Scientist: The target is histidine biosynthesis bifunctional protein HisIE, with this sequence: MSSPRKLTSQDLIKWDADGLVVGVIQDSKTQQVLMVGYFSKDSLKITQDTGFVTFWSRSRKEIWVKGETSGNNFKVVDIHFDCDGDALLILVTPIGPACHTGAVTCFDGQIN

The starting antibody Fv, numbered sequentially along each chain, is: VH: QVQLQQPGAELVKPGASVKVSCKASGYSSTVAFIYWVKQRPGQGLEWIGRIFLARIVINYNQKFKGKATLTVDKSSSTAYMQLSSLTSEDSAVYYCAIYIYLGEDYFDYWGQGTSVTVSS VL: DIVMTQSQKFMSTSVGDRVSVTCKASQNIRSYLAWYQQKPGQSPKALIYSASNRYSGVPDRFTGSGSGTDFTLTISNVQSEDLAEYFCQQEFDTVNTFGAGTKLELK

Folding the sequences together gives this model.
Amino acid sequence: MSSPRKLTSQDLIKWDADGLVVGVIQDSKTQQVLMVGYFSKDSLKITQDTGFVTFWSRSRKEIWVKGETSGNNFKVVDIHFDCDGDALLILVTPIGPACHTGAVTCFDGQIN
Amino acid sequence: QVQLQQPGAELVKPGASVKVSCKASGYSSTVAFIYWVKQRPGQGLEWIGRIFLARIVINYNQKFKGKATLTVDKSSSTAYMQLSSLTSEDSAVYYCAIYIYLGEDYFDYWGQGTSVTVSS
Amino acid sequence: DIVMTQSQKFMSTSVGDRVSVTCKASQNIRSYLAWYQQKPGQSPKALIYSASNRYSGVPDRFTGSGSGTDFTLTISNVQSEDLAEYFCQQEFDTVNTFGAGTKLELK
């Protein structure tokens, strides 16, 4: 809580029109971006309270804990927000592969 | 329909331990907390602790650390609270309750309580 | 721990009245506050979450308001079945402490 960019209060977040904020999930040790997901006020609070990344699914309209079934969780190391407060950076220790495909990151695809 | 089933009463001796069960049924979401509350006769509500069901994470009120131990057996959908080193101060009704996030809805349901009596 | 203070232990009212139960938090808890009703011999029943939202099935005469440190549960048009004890609870931290309760009694 000493870093000026750490998330110390949800009041600093600019929630979008649907009450959500986007978060970038980054491996705290390798700095690899693992995935991007959305957070509601409740899912972010659960993430902070439990230490396990918990998203809001826009398509299913429900809260879901990353890796609950697979065990491939993201254990929270730290949560930061950007200068405008409209995006989060969530530093994690991934437990197992990040992507349901078995990959370390969900960003294995290349546009070319 | 969500239901939390607790035993009605437990009679125990000072210095012993008791394990109070809370069998939960009628819900499908694992984004839920089971929490426990103590109420002595004619007194208010004391929050004991909670357990997150999706990924087992437990939080205790510091007053109850060392007194209460929370567990869950997912195969039987049963949560437990063990109270140790019982004294007359532990005689109370103990409620389990569940707070559920389901879609855009919230639910908070309570068991009927277990009356624990510590008597020699 | 966050201390939740309900300054009045008892409140007297009559059927049809409007009554307000207050709750003060020892620190800013934003809107992470719940209200519960408990009738004699019964389990508590949840009324309000997030300071102002009613749970399904809770009559609209129950209204929660406030944020930060000062919160109010207002019961309009009090009914005889509303004579109960009311508790606030903060949900801000991971230890969700209750207030001491306010008993609503018939005059």
């Amino acid at each position: 809580m000493s870093s000026p960019r750490k998330l110390t209060s949800q009041d600093l977040i600019k929630w979008d029109a649907d009450g959500l904020v986007v978060g970038v999930i980054q491996d705290s040790k390798t700095q690899q971006v693992l995935m991007v997901g959305y957070f509601s006020k409740d899912s972010l609070k659960i993430t902070q309270d439990t230490g396990f990344v918990t998203f809001w699914s826009r398509s299913r309209k429900e809260i879901w804990v990353k890796g609950e079934t697979s065990g491939n969780n993201f254990k929270v190391v730290d949560i930061h927000f950007d200068c405008d407060g409209d995006a989060l950076l969530i530093l994690v220790t991934p437990i197992g592969p990040a992507c349901h495909t078995g990959a370390v990151t969900c960003f294995d695809g290349q546009i070319n | 329909q969500v239901q939390l089933q607790q035993p009605g009463a437990e009679l125990v001796k000072p210095g012993a331990s008791v394990k109070v069960s809370c069998k939960a049924s009628g819900y499908s979401s694992t984004v839920a907390f089971i929490y426990w509350v103590k109420q002595r006769p004619g007194q208010g509500l004391e929050w004991i602790g909670r357990i997150f069901l999706a990924r087992i994470v437990i939080n205790y009120n510091q007053k109850f650390k060392g007194k209460a131990t929370l567990t869950v057996d997912k195969s039987s959908s049963t949560a437990y609270m063990q109270l140790s080193s019982l004294t007359s101060e532990d005689s109370a009704v103990y409620y389990c309750a569940i707070y559920i996030y389901l879609g855009e809805d919230y639910f908070d349901y309570w068991g009927q309580g277990t009356s624990v009596t510590v008597s020699s | 721990d966050i201390v939740m203070t309900q300054s009045q232990k008892f409140m007297s009212t009559s059927v049809g009245d409007r009554v307000s139960v207050t709750c003060k938090a020892s620190q800013n808890i934003r809107s992470y506050l719940a209200w519960y009703q408990q009738k004699p011999g019964q389990s508590p029943k949840a009324l309000i979450y997030s300071a102002s939202n009613r749970y399904s099935g809770v009559p609209d005469r129950f209204t929660g308001s406030g944020s930060g440190t000062d919160f109010t549960l207002t019961i309009s048009n009090v009914q005889s079945e509303d004579l109960a004890e009311y508790f606030c609870q903060q949900e801000f931290d991971t230890v969700n402490t209750f207030g001491a309760g306010t008993k609503l009694e018939l005059k």

Colleague: Every structure and binding effect we discuss is a computed prediction, not a measurement.

Scientist: The first candidate has E to D at heavy-chain position 104, in CDR-H3, where the glutamate rests against target W56. Good or bad for binding?

Colleague: Neither, by the prediction, so the starting design remains the current lead. Aspartate keeps the charge but is a carbon shorter and only grazes W56, which suggests that close packing there adds little.

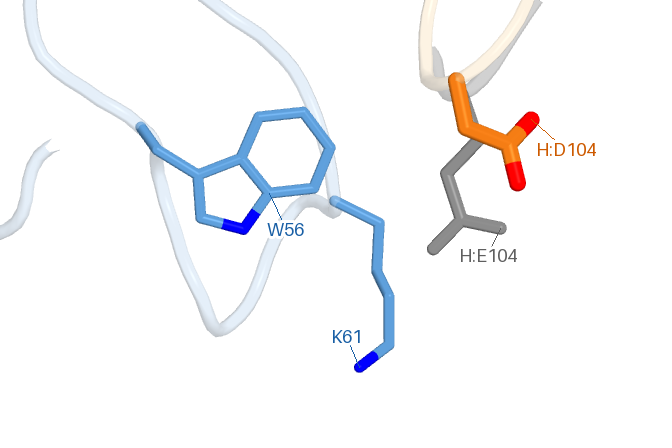
Heavy-chain E to D at position 104 near target W56 and K61, with the old side chain gray, the new one orange and target residues blue. Here and below, any dashes link polar atoms that lie close in one sampled model; a bond that most other predictions lack is treated as absent in the text.

Scientist: Next come two light-chain edits, Y to K at position 32 and T to G at position 94. Y32 hydrogen-bonds to target Q10 and lies against K45, while T94 touches target D49. Gain or loss?

Colleague: A large predicted loss, and both are dropped. No reliable bound structure emerges. Lysine could be repelled by target K45, and glycine leaves no side chain to meet D49, but either edit might be responsible.

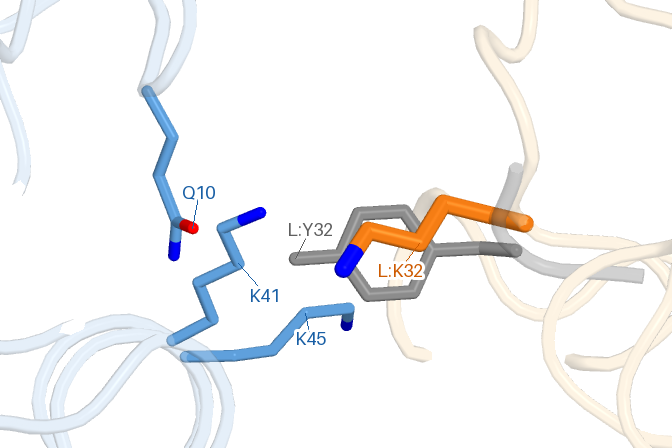
Light-chain Y to K at position 32, overlaid on the earlier pose, with target Q10, K41 and K45.

Scientist: Is G to L at heavy-chain position 103 likely to hurt the interaction? This CDR-H3 glycine just brushes target W56, K61 and E62.

Colleague: Yes, it likely hurts badly, so glycine stays. The antibody cannot be placed with confidence. There may be no room for leucine, or the loop may need a backbone bend that glycine adopts most easily.

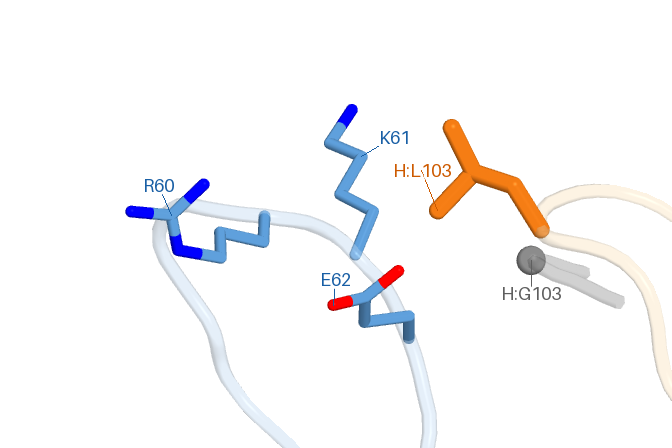
Heavy-chain G to L at position 103, overlaid on the earlier pose, with target R60, K61 and E62.

Scientist: Take T to S at heavy-chain position 30, with G to Y at heavy-chain position 103. T30, in CDR-H1, contacts and hydrogen-bonds to target E68, and G103 skims the target as before. Good or bad?

Colleague: Very bad in the prediction, and neither is kept. The binding arrangement is uncertain. Serine retains a hydroxyl, whereas tyrosine again puts bulk at 103, so I suspect the tyrosine, though this pair cannot establish that.

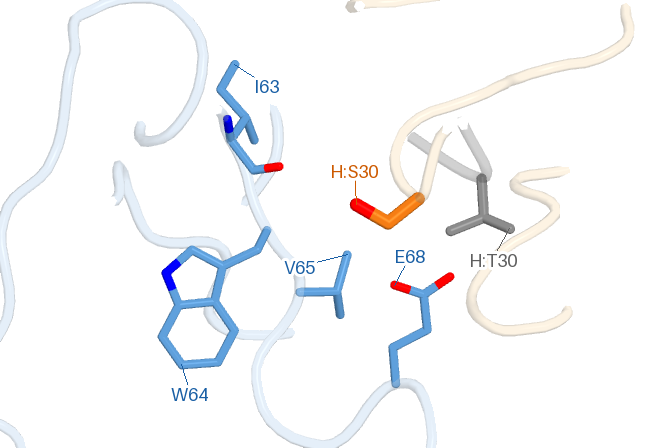
Heavy-chain T to S at position 30, with target I63, W64, V65 and E68.

Scientist: Would F to L at heavy-chain position 52, plus E to G at heavy-chain position 104, be a gain or a loss? The phenylalanine, in CDR-H2, sits on target I46, T50 and V65, and the glutamate on target W56.

Colleague: A large computed loss, with no trustworthy complex, so the lead is unchanged. Leucine may cover that mostly hydrophobic patch less fully, and glycine may loosen CDR-H3. Their effects cannot be separated here.

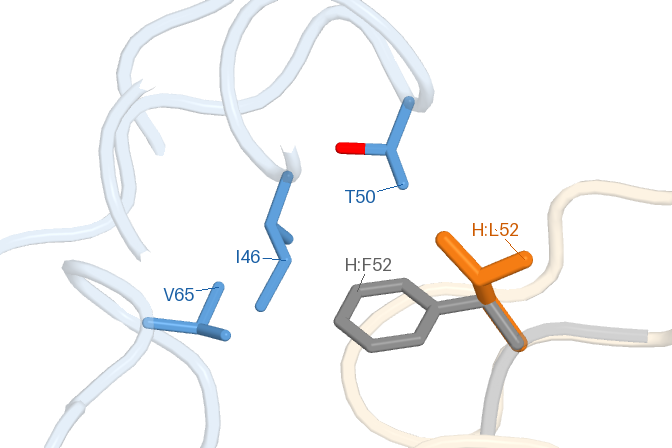
Heavy-chain F to L at position 52, overlaid on the earlier pose, with target I46, T50 and V65.

Scientist: Is F to M at heavy-chain position 52, alone, likely to hurt? It replaces that same ring on target I46, T50 and V65.

Colleague: Yes, it likely hurts a great deal, and phenylalanine stays. Again the modelling settles on no dependable pose. Methionine, like leucine, is hydrophobic, so that property alone seems insufficient. A broad, rigid ring probably suits a patch spanning a helix and a strand.

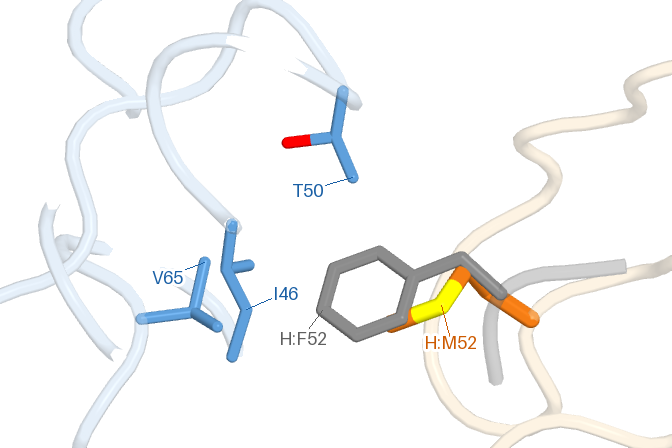
Heavy-chain F to M at position 52, overlaid on the earlier pose, with target I46, T50 and V65.

Scientist: Now the light chain gets R to N at position 30 and F to Y at position 92. R30, in CDR-L1, lies against target Q10 and D11 and forms a salt bridge with D11. F92, in CDR-L3, has a backbone hydrogen bond to target K45. Good or bad?

Colleague: Good, as predicted, and this candidate becomes the current lead. N30 only grazes target S9, Q10 and D11, while Y92 keeps the backbone bond. The salt bridge appears dispensable, perhaps because exposed charge pairs gain little over contact with water. The contacts don't explain the improvement, and neither edit can be credited alone.

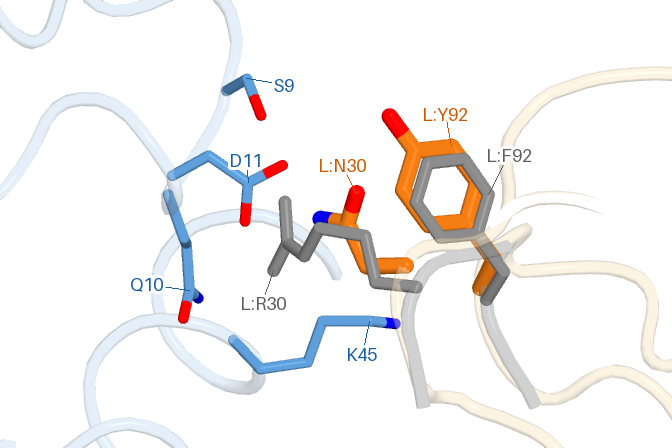
Light-chain R to N at position 30 and F to Y at position 92, with target S9, Q10, D11 and K45.

Scientist: What about A to V at heavy-chain position 54, in CDR-H2? The alanine nestles against target V65 and E68. Gain or loss?

Colleague: A large predicted loss, so alanine stays. No convincing bound structure is found. The space probably fits a methyl group, and branched valine may push the loop away from the target.

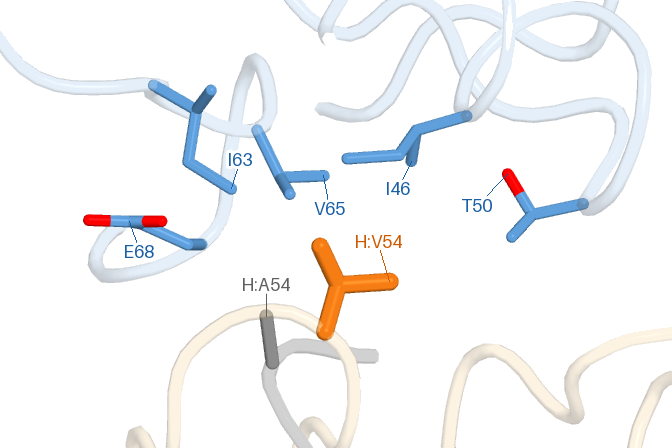
Heavy-chain A to V at position 54, with target I46, T50, I63, V65 and E68.

Scientist: Is L to K at heavy-chain position 102 likely to hurt? This CDR-H3 leucine has no consistent contact with the target.

Colleague: No, it should actually help, and it joins the current lead. Lysine makes no lasting contact either, so the interface offers no direct explanation. It might suit a solvent-facing spot or influence the loop's shape, but that is speculation.

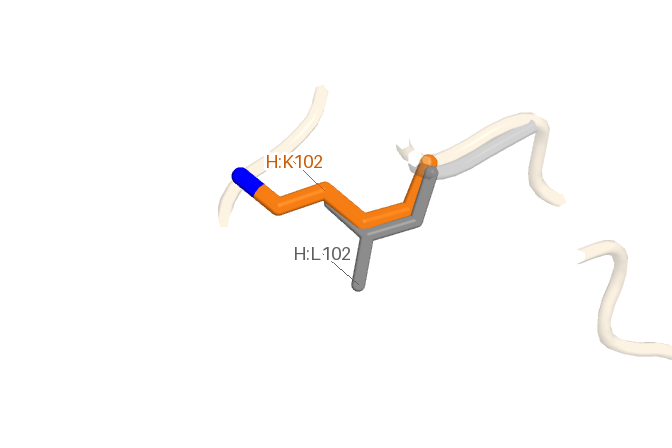
Heavy-chain L to K at position 102, with no target residue near enough to be drawn.

Scientist: Next is R to F at heavy-chain position 55, in CDR-H2. The arginine leans on target F52 and hydrogen-bonds to target N73. Good or bad?

Colleague: Good for predicted binding, and the current lead takes it on. The hydrogen bond goes, and the ring lies against target F52, V65, G67, E68 and N73. An uncharged, hydrophobic side chain probably makes a better neighbour for the target's F52 than arginine does.

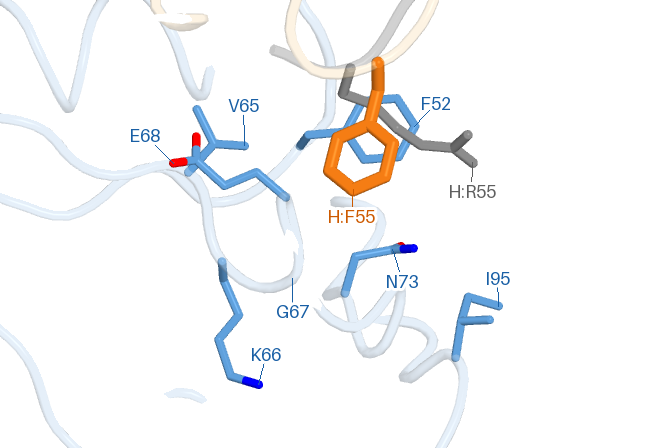
Heavy-chain R to F at position 55, with target F52, V65, G67, E68 and N73.

Scientist: Would T to H at light-chain position 94 be a gain or a loss? That CDR-L3 threonine touches target D49.

Colleague: A predicted loss, so threonine stays. Histidine holds no stable contact with the target. Its larger ring may be unable to tuck in beside D49 as the compact threonine does.

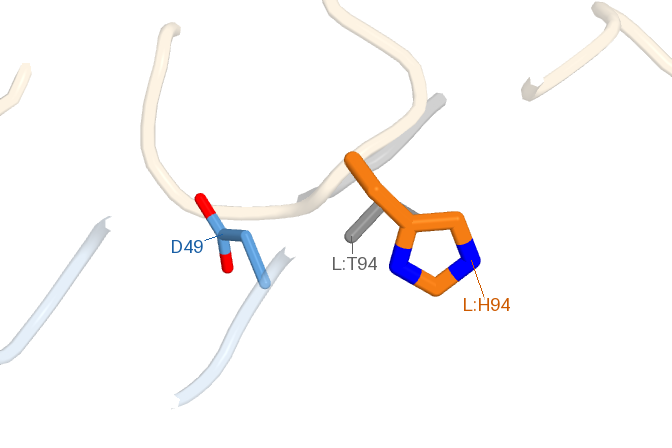
Light-chain T to H at position 94, with target D49.

Scientist: Is F to D at heavy-chain position 33 likely to hurt? This CDR-H1 ring rests on target T50.

Colleague: Yes, it likely hurts severely, and it is discarded. Aspartate loses the contact, and the salt bridge from heavy-chain R50 to target D49 disappears too. New hydrogen bonds, from light-chain N28 to target D11 and light-chain Y32 to the backbone of target K41, do not compensate. The acid probably leaves a gap and may draw R50 away from its partner.

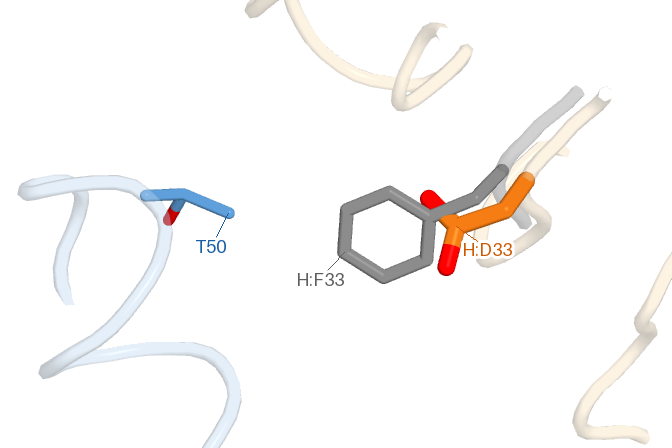
Heavy-chain F to D at position 33, with target T50.

Scientist: Consider T to G at heavy-chain position 30, where threonine hydrogen-bonds to target E68. Good or bad?

Colleague: Neither, in the prediction, and the lead keeps threonine. Glycine scarcely reaches E68, but heavy-chain V31 now meets target V65 and heavy-chain E104 meets target K61. The bond is either minor or offset by those contacts. This also strengthens the suspicion that tyrosine at 103 spoiled the earlier pair.

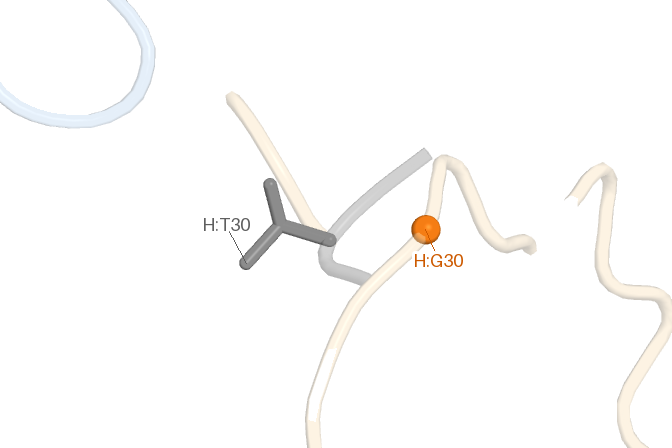
Heavy-chain T to G at position 30, with the old binder overlaid on the new pose and no target residue near enough to be drawn.

Scientist: Would F to V at heavy-chain position 55 be a gain or a loss? The ring covers target F52, V65, G67, E68 and N73.

Colleague: Neither one, as computed, so phenylalanine stays. Valine touches only target F52, yet does about as well. The ring's wider reach thus seems unnecessary, and the earlier gain more likely comes from removing arginine or placing a hydrophobic group on that target residue.

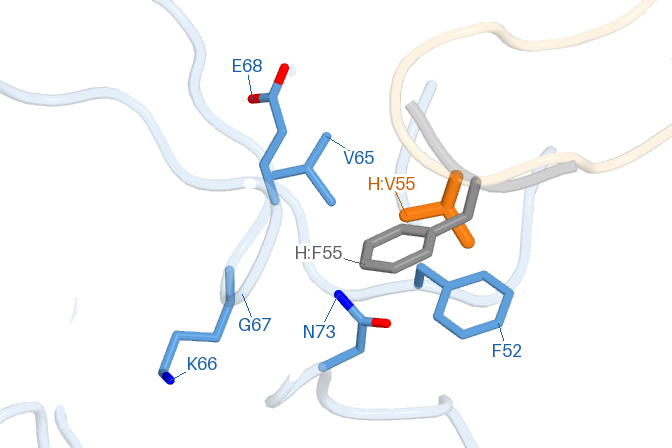
Heavy-chain F to V at position 55, with target F52, V65, G67, E68 and N73.

Scientist: Is Y to L at light-chain position 92 likely to hurt? The tyrosine has a backbone hydrogen bond to target K45.

Colleague: No, the interaction probably stays the same, and tyrosine is retained. Leucine preserves the bond, as phenylalanine and tyrosine both do, which fits a contact that needs no particular side chain.

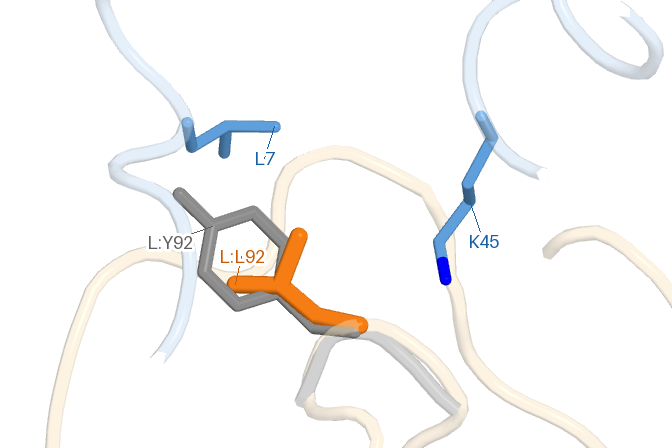
Light-chain Y to L at position 92, with target L7 and K45.

Scientist: Which design is best overall?

Colleague: The current lead, with light-chain R to N at position 30 and F to Y at 92, plus heavy-chain L to K at 102 and R to F at 55. It is predicted to bind far better than the start, with a confidently modelled interface. Its sequence is: VH: QVQLQQPGAELVKPGASVKVSCKASGYSSTVAFIYWVKQRPGQGLEWIGRIFLAFIVINYNQKFKGKATLTVDKSSSTAYMQLSSLTSEDSAVYYCAIYIYKGEDYFDYWGQGTSVTVSS VL: DIVMTQSQKFMSTSVGDRVSVTCKASQNINSYLAWYQQKPGQSPKALIYSASNRYSGVPDRFTGSGSGTDFTLTISNVQSEDLAEYFCQQEYDTVNTFGAGTKLELK

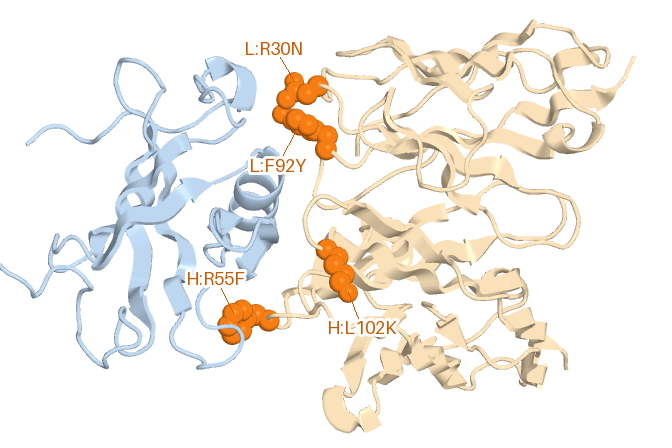
The whole final complex, with the target pale blue, the binder pale orange and side chains that differ from the start as orange spheres.

Scientist: What does this target want from a binder?

Colleague: The predictions favor aromatic rings at heavy-chain 33 and 52, over target T50 and the neighbouring I46 and V65. They also favor alanine at heavy-chain 54, a hydrophobic residue at 55 against target F52, lysine over leucine at 102, and glycine at 103. On the light chain, compact threonine suits position 94 beside target D49, while 92 tolerates different side chains.

The modelled interface also includes heavy-chain R50 paired with target D49, heavy-chain Y101 and Y106 at target D42, and light-chain Y32 at target Q10 and K45, though none is edited alone. The bonds from heavy-chain 30 to target E68 and light-chain 30 to target D11 appear optional.

The predictions argue against added bulk at heavy-chain 54 and 103 or light-chain 94, an acid at heavy-chain 33, and a flexible side chain in place of the ring at heavy-chain 52.